The starting design is a nanobody directed against a PqqD family protein from Hyphomicrobiaceae. Every structure here is a prediction and every binding outcome is inferred from those structures, with nothing measured.

Target sequence: MLHRTVPRQAFGFFTEEMDGESVLFRLGRPKAIHLNETAALIWKLSDGTRSVQDLIDFLKAEYPDAQSDVEVDVERAVADLMRVGALLSTEAKSATP

Starting nanobody: QVQLQESGGGLVQAGGSLRLSCTYSGQTSGIKVMGWFRQAPGKERETVATILISGGSTQYADAVKGRFTISRDNAKDTVYLEMNSLKPEDTAVYYCASVGITPPTWAENNWGQGTQVTVSS

A model of the two together, with the target as the first chain:
Amino acid sequence: MLHRTVPRQAFGFFTEEMDGESVLFRLGRPKAIHLNETAALIWKLSDGTRSVQDLIDFLKAEYPDAQSDVEVDVERAVADLMRVGALLSTEAKSATP
Amino acid sequence: QVQLQESGGGLVQAGGSLRLSCTYSGQTSGIKVMGWFRQAPGKERETVATILISGGSTQYADAVKGRFTISRDNAKDTVYLEMNSLKPEDTAVYYCASVGITPPTWAENNWGQGTQVTVSS
Repeated sequence: MLHRTVPRQAFGFFTEEMDGESVLFRLGRPKAIHLNETAALIWKLSDGTRSVQDLIDFLKAEYPDAQSDVEVDVERAVADLMRVGALLSTEAKSATP
Repeated sequence: QVQLQESGGGLVQAGGSLRLSCTYSGQTSGIKVMGWFRQAPGKERETVATILISGGSTQYADAVKGRFTISRDNAKDTVYLEMNSLKPEDTAVYYCASVGITPPTWAENNWGQGTQVTVSS
């Protein structure tokens, strides 16, 4: 289930700020990906220590005036980044009793 | 336009070391990332190591972590790949590459011509 997924930046991708917007690109690929504000934050926070649910919770706290769409926006951003290979997935481990 | 010139390849025994160099020239102010790729016969080209020009952050393929080091010398416009503990599976043509952003937006990727590294057992 996506919410238990723990995304991690794939090897070789990086971002650059252009005119206040983030552009994601990879050495050796001809295309860059424009990241909206949500996707740029998801990318930055995806270090393999936060599940998708953790990201949703964090962004709800960070953007209280946008809470109604946070879950869908996070899910879409993670899915899009995984589709292009920029985020890798693992499953969050259950805490041991 | 960015021109890249590799050097330092050659034949080395397993367990040995080589240092590859990549000198870059031309319109280099737009370069954001430099790195090394390799391609063994019959295999796809793969990324080996990258270095972010701003800040110097590096990334490595799992197969080379702990053995290879990418670095740069801004004064000489040169990026290095220090390869230690070489294995026969490291045998490949090694390519230097750059990517950057130039106005109005995107620069294309630029590639060197490659330098052969052969590791004998």

Residues are numbered sequentially along each chain, not by an antibody scheme. The nanobody covers target strands bearing F14, E16, M18 and F25, along with the adjoining loops. In CDR1, K32 forms a salt bridge with target E16, and V33 lies against target F14 and F25. Binder T47, Q59 and A61 surround target F11, with Q59 also hydrogen bonding to the backbone of target G12 and F13. Binder F37, A97 and V99 meet target L27. In CDR3, I101 rests on target M18 and F25, and N109 hydrogen bonds to the backbone of target G28 and R29. All mutations are in the binder, and each variant is compared with the parent sequence, the best design up to that point.

T105L replaces a CDR3 threonine that has no stable contact with the target. Computed binding is essentially unchanged, and the mutation is not kept. The leucine packs against target V23 and A32 and forms a backbone hydrogen bond with A32, but these contacts bring no evident advantage here.

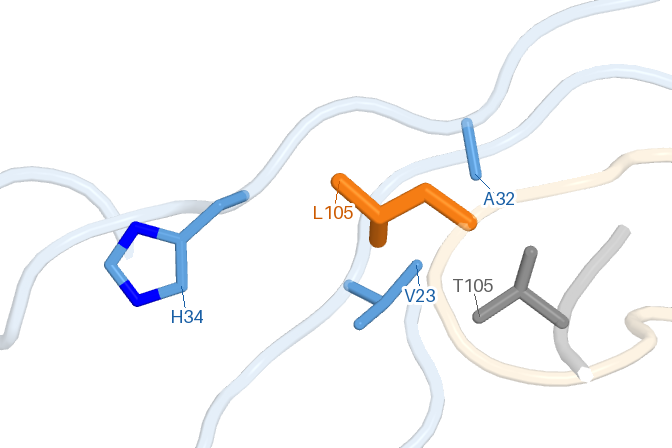
T105L beside target V23, A32 and H34, with the old binder laid onto the new pose; the old side chain is gray, the new one orange and target residues blue. Throughout, dashed lines are the polar contacts of just the one model drawn; the description keeps to bonds found in a majority of the models.

S98T adds a methyl group to a CDR3 serine that grazes target L27. Computed binding goes down, and no reliable pose emerges. A branched side chain may fit poorly at the base of the loop.

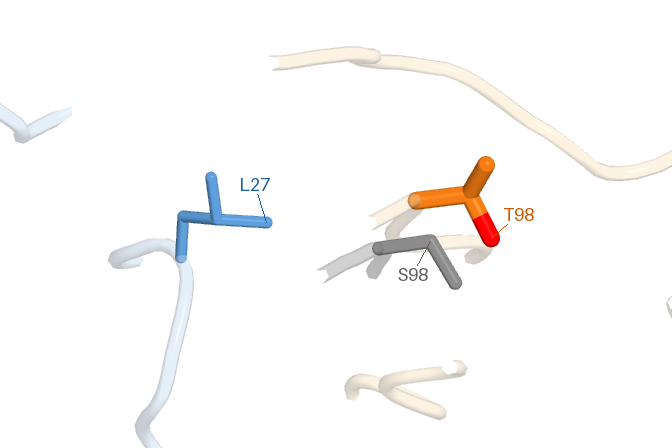
S98T and target L27.

M34W+T50I+W106L alters three peripheral residues: M34 brushes target L27, T50 brushes target F11 and L27, and W106 has no persistent contact. The combination is predicted to diminish binding. I50 gains packing on target F11, G12 and F14, but W34 and L106 hardly engage, and binder Q59 loses its bond to target F13. Position 34 usually faces the nanobody core, where tryptophan may be too large.

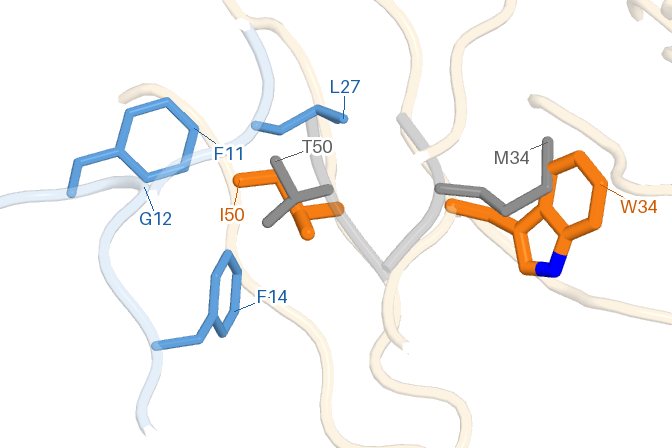
T50I and M34W with target F11, G12, F14 and L27.

V99A+T105N+W106I shrinks the valine lying on target F25 and L27 and replaces two uninvolved CDR3 residues. Computed binding holds about level, so the parent sequence stays. A99 retains only slight contact, I106 grazes target P30 and A32, and N105 bonds to target A32 through its backbone, perhaps offsetting the lost packing. The bond from binder Q59 to target F13 again disappears, so that loss need not be costly.

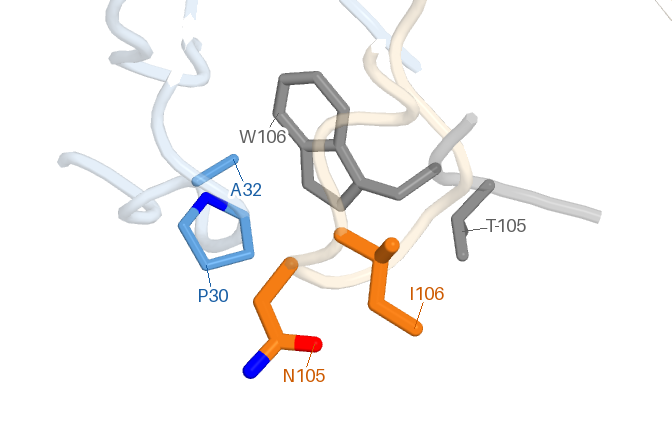
T105N and W106I near target P30 and A32, with the old binder laid onto the new pose.

V33W+M34V+T50V changes the valine against target F14 and F25, together with the lightly engaged M34 and T50. Computed binding goes down. W33 keeps the same partners, V50 reaches target F14 and L27, and binder W106 picks up target M18. However, binder K32, Q59 and A97 lose contacts with target F25, F13 and L27, respectively, possibly because the bulky indole displaces its neighbors.

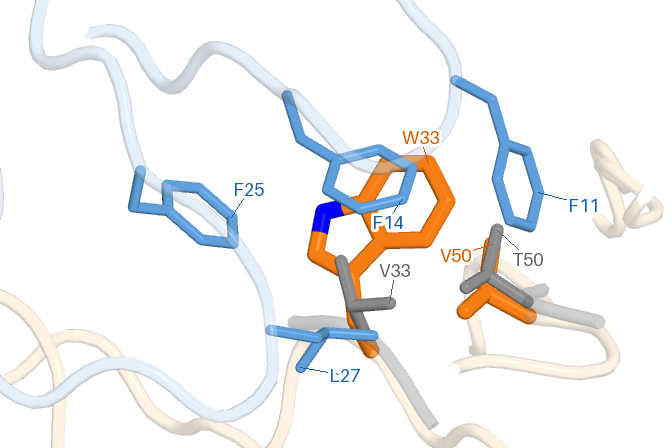
V33W and T50V with target F11, F14, F25 and L27.

K32T+G35T+S98F removes the lysine that pairs with target E16 and lies on F25, and enlarges two small residues at the edge of target L27. This is predicted to diminish binding severely, and the complex cannot be placed with confidence. Loss of the salt bridge and crowding near L27 are both plausible causes.

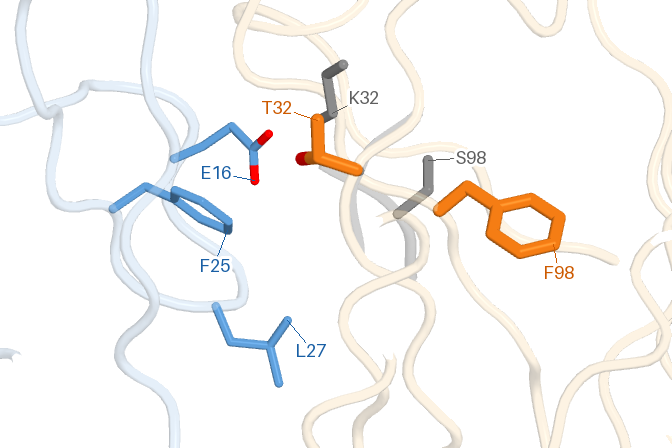
K32T and S98F with target E16, F25 and L27.

G55S+I101L+W106K changes the isoleucine on target M18 and F25, plus two residues without steady contacts. Computed binding goes up, and this variant becomes the parent sequence. L101 keeps both partners and adds target E16, K106 skims target P30, and S55 makes no stable contact. Leucine may fit the strand surface better, although the three mutations cannot be separated.

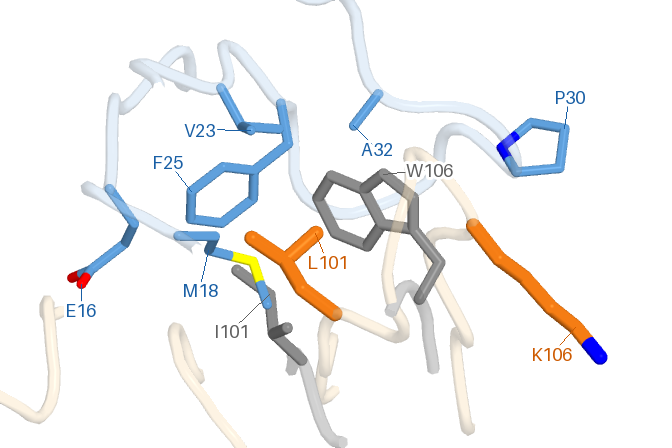
I101L and W106K with target E16, M18, V23, F25, P30 and A32.

V99L+T105G+N109Y affects three CDR3 contacts: V99 on target F25 and L27, T105 now packed and backbone-bonded to target A32, and N109 bonded to target G28 and R29. Computed binding goes down sharply, leaving no dependable pose. Tyrosine probably cannot reproduce the hydrogen bonds of the compact asparagine amide, and glycine may loosen the loop.

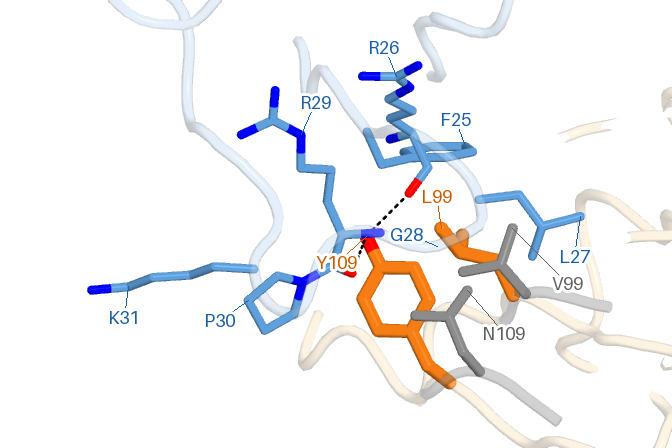
N109Y and V99L beside target F25 through K31.

T50V, on its own this time, replaces a CDR2 threonine that now rests on target F14. It is predicted to boost binding and is carried forward. Valine holds F14 and adds target L27. Exchanging a hydroxyl for a methyl at nearly constant size likely suits this nonpolar patch, suggesting that the earlier decline with T50V came from its companion mutations or its different background.

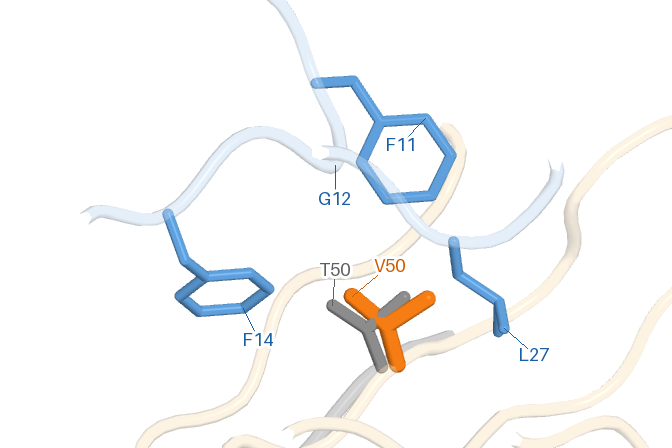
T50V with target F11, G12, F14 and L27.

L52F+A97I+T105K enlarges L52 on target F14, A97 on target L27, and T105 on target A32 and H34. Computed binding goes down steeply. K105 gains a salt bridge with target E21 and keeps the backbone bond to A32, while F52 and I97 find no new partners. Binder K32, V33 and Q59 lose contacts with target F25, L27 and G12, respectively, suggesting that the added bulk unsettles the central interface.

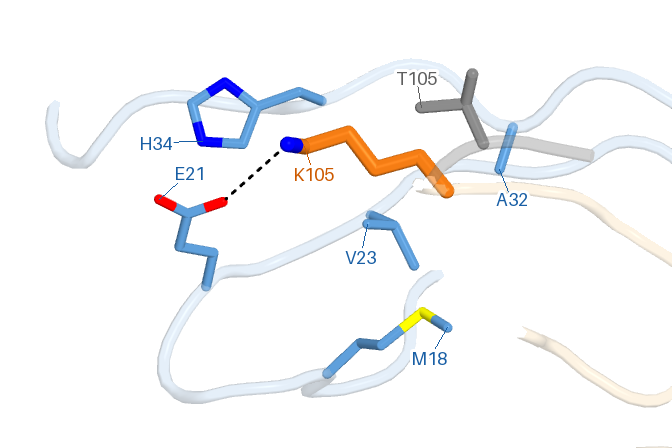
T105K with target M18, E21, V23, A32 and H34.

V99A+T105G+K106E trims V99, on target F25 and L27, and T105, on target A32 and H34, and reverses the charge of K106 near target P30. The set is predicted to diminish binding. A99 packs only on L27, G105 retains just the backbone bond, and E106 stays marginal. Packing is lost with nothing to replace it, which may explain the decline.

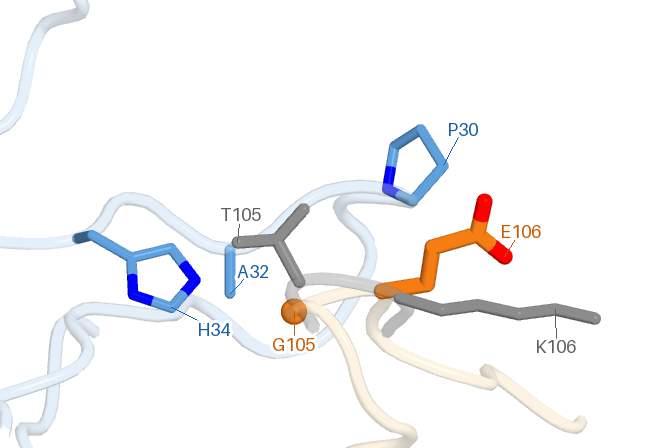
T105G and K106E with target P30, A32 and H34.

V99A+T105L+A107L changes V99 and T105 again, along with A107, which packs on target P30 and K31 and is backbone-bonded to P30. Computed binding goes up, and all three mutations join the parent sequence. L107 preserves those contacts and extends to target F25 and R29, L105 covers target V23 and A32, and A99 only grazes target L27. Binder L52 gains target E16 and F25 and Q59 packs on target G12, while binder K32 and P103 lose packing on target E16 and M18, respectively. L107 may take over the F25 surface vacated by valine, though its contribution is not isolated.

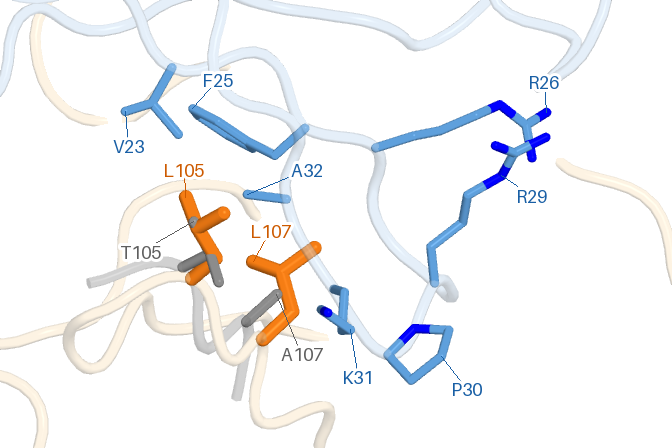
A107L and T105L with target V23, F25, R26 and R29 through A32.

K32R+I51K+S57R replaces K32, now packed on target F25, and two CDR2 residues that brush target F14. Computed binding goes down. R32 forms a salt bridge with target E16 and R57 lies on F14, but K51 has no steady contact, and packing is lost between position 32 and target F25 and between binder V50 and target L27. Position 51 normally points inward, where a charge could disturb CDR2.

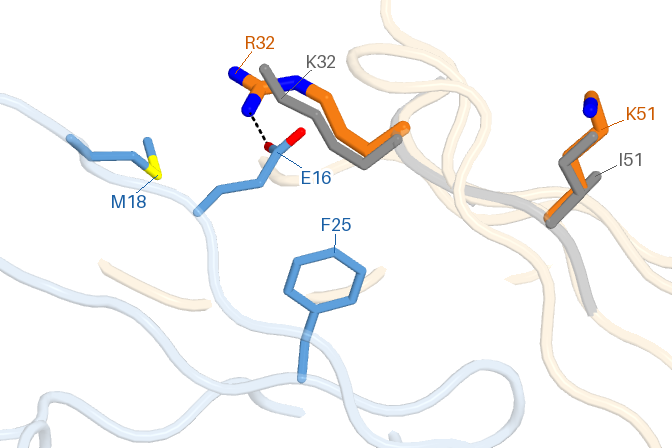
K32R and I51K with target E16, M18 and F25.

V33F+I51R+S54Q changes V33 on target F14, F25 and L27, I51 near target F14, and S54, which hydrogen bonds to target E16. It is predicted to diminish binding greatly. F33 trades F14 for target R26, R51 makes no lasting contact, Q54 loses the hydrogen bond, and binder L52 slips off target E16 and F25. An aromatic at 33 and a charge at 51 again accompany a decline, perhaps by shifting CDR2.

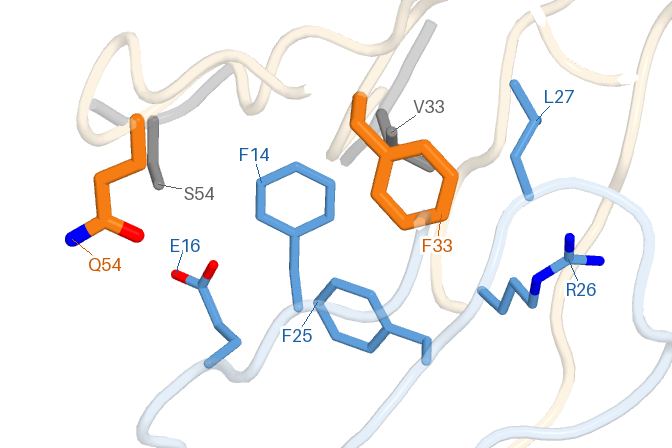
V33F and S54Q with target F14, E16, F25, R26 and L27.

N109S shortens the asparagine bonded to the backbone of target G28 and R29. Computed binding goes down by a large margin. Serine only skims target L27, G28 and R29, and binder L52 loses target E16. This single mutation suggests that the reach and hydrogen bonding of the amide anchor CDR3 to the target loop.

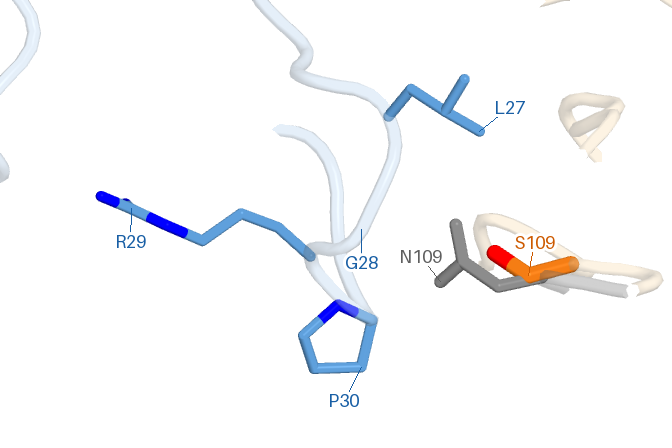
N109S with target L27, G28, R29 and P30.

G35T+S54Y+L105D alters G35 beside target L27, S54 bonded to target E16, and L105 on target V23 and A32. The variant is predicted to diminish binding drastically and yields no trustworthy pose. Aspartate would bring charge to a nonpolar patch, while the two larger residues may crowd their sites.

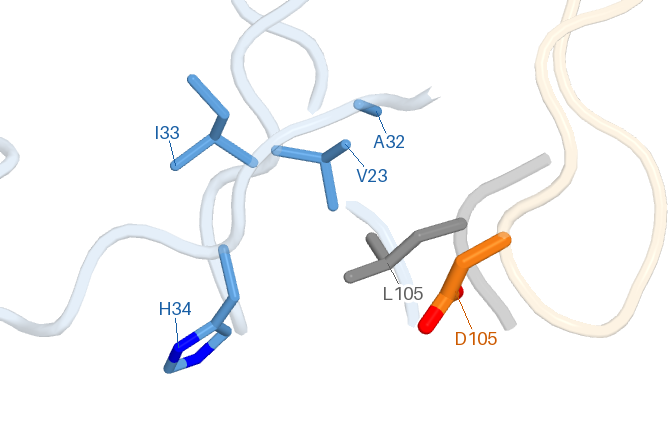
L105D with target V23, A32, I33 and H34, the variant laid onto the earlier design's pose.

V33I+L52I+S57A makes conservative changes to V33 on target F14, F25 and L27, L52 on target F14, E16 and F25, and S57 near target F14. Computed binding goes down strongly. I33 keeps its partners, but I52 holds only F14 and A57 has no steady contact. Binder S54 loses its bond to target E16, and Q59 loses its bond to target F13 and packing on G12, despite added packing by binder K32 and A99. CDR2 may depend on the precise shape of leucine at 52.

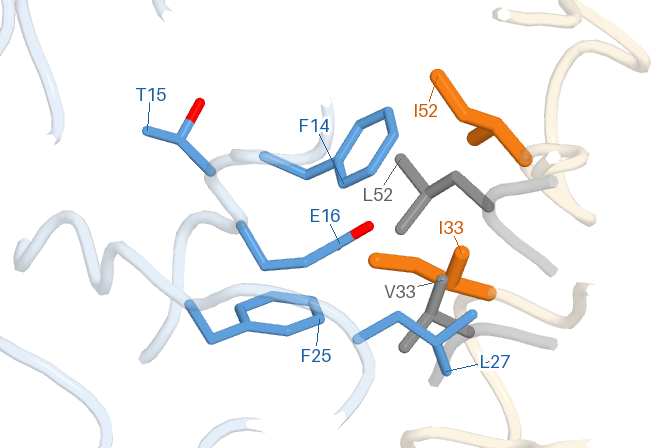
V33I and L52I with target F14, T15, E16, F25 and L27.

V50Q+Q59I+L107W replaces V50 on target F14 and L27, Q59 bonded to target G12 and F13, and L107 on target F25 and R29 through K31. Computed binding goes far down, with no convincing pose. The variant puts a polar group on a nonpolar patch, removes a hydrogen-bonding amide and adds bulk, any of which could be responsible.

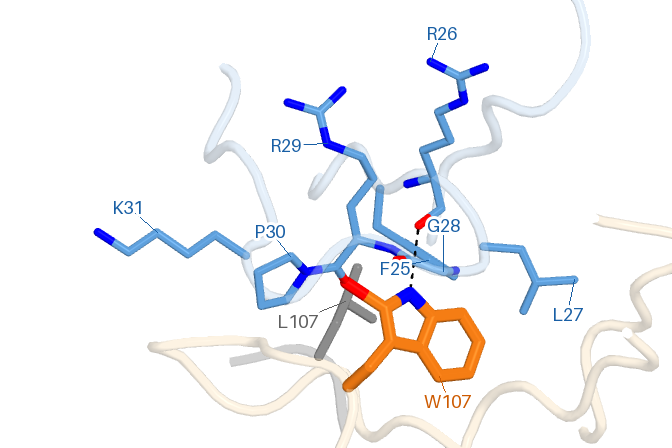
L107W beside target F25 through K31.

The best design overall carries T50V+G55S+V99A+I101L+T105L+W106K+A107L. Its predicted binding is far better than that of the start, and its modelled interface is moderately confident.

Final nanobody: QVQLQESGGGLVQAGGSLRLSCTYSGQTSGIKVMGWFRQAPGKERETVAVILISSGSTQYADAVKGRFTISRDNAKDTVYLEMNSLKPEDTAVYYCASAGLTPPLKLENNWGQGTQVTVSS

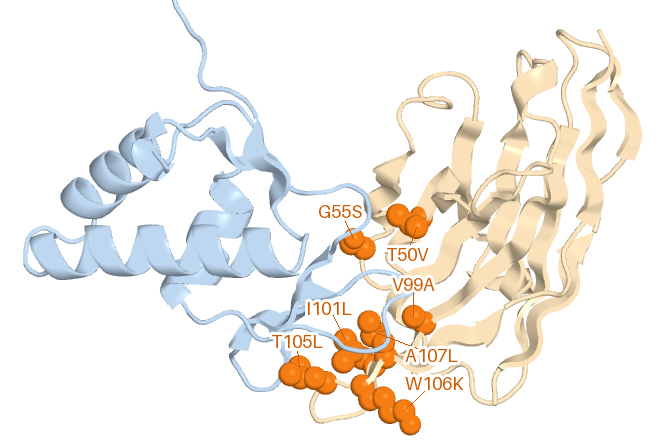
The final complex, with the target pale blue, the binder pale orange and side chains that differ from the start shown as orange spheres.

The predictions favor medium-sized aliphatic side chains over this target's nonpolar face: binder V33, V50 and L52 around target F14, F25 and L27, and binder L101, L105 and L107 across target M18, V23, F25 and the P30 to A32 loop. Binder F37 and A97 also cover target L27, while T47 and A61 flank target F11. At the edges, the predictions favor neutral hydrogen bonders, most clearly binder N109 against the backbone of target G28 and R29, and also Q59 against target G12 and F13 and S54 against target E16. They disfavor shortening N109 or enlarging S98. On the weaker evidence of combined mutations, they also disfavor aromatics at binder 33, charge at 51 and extra bulk at 35 or 97, and a new salt bridge does not appear to compensate for disturbed central packing.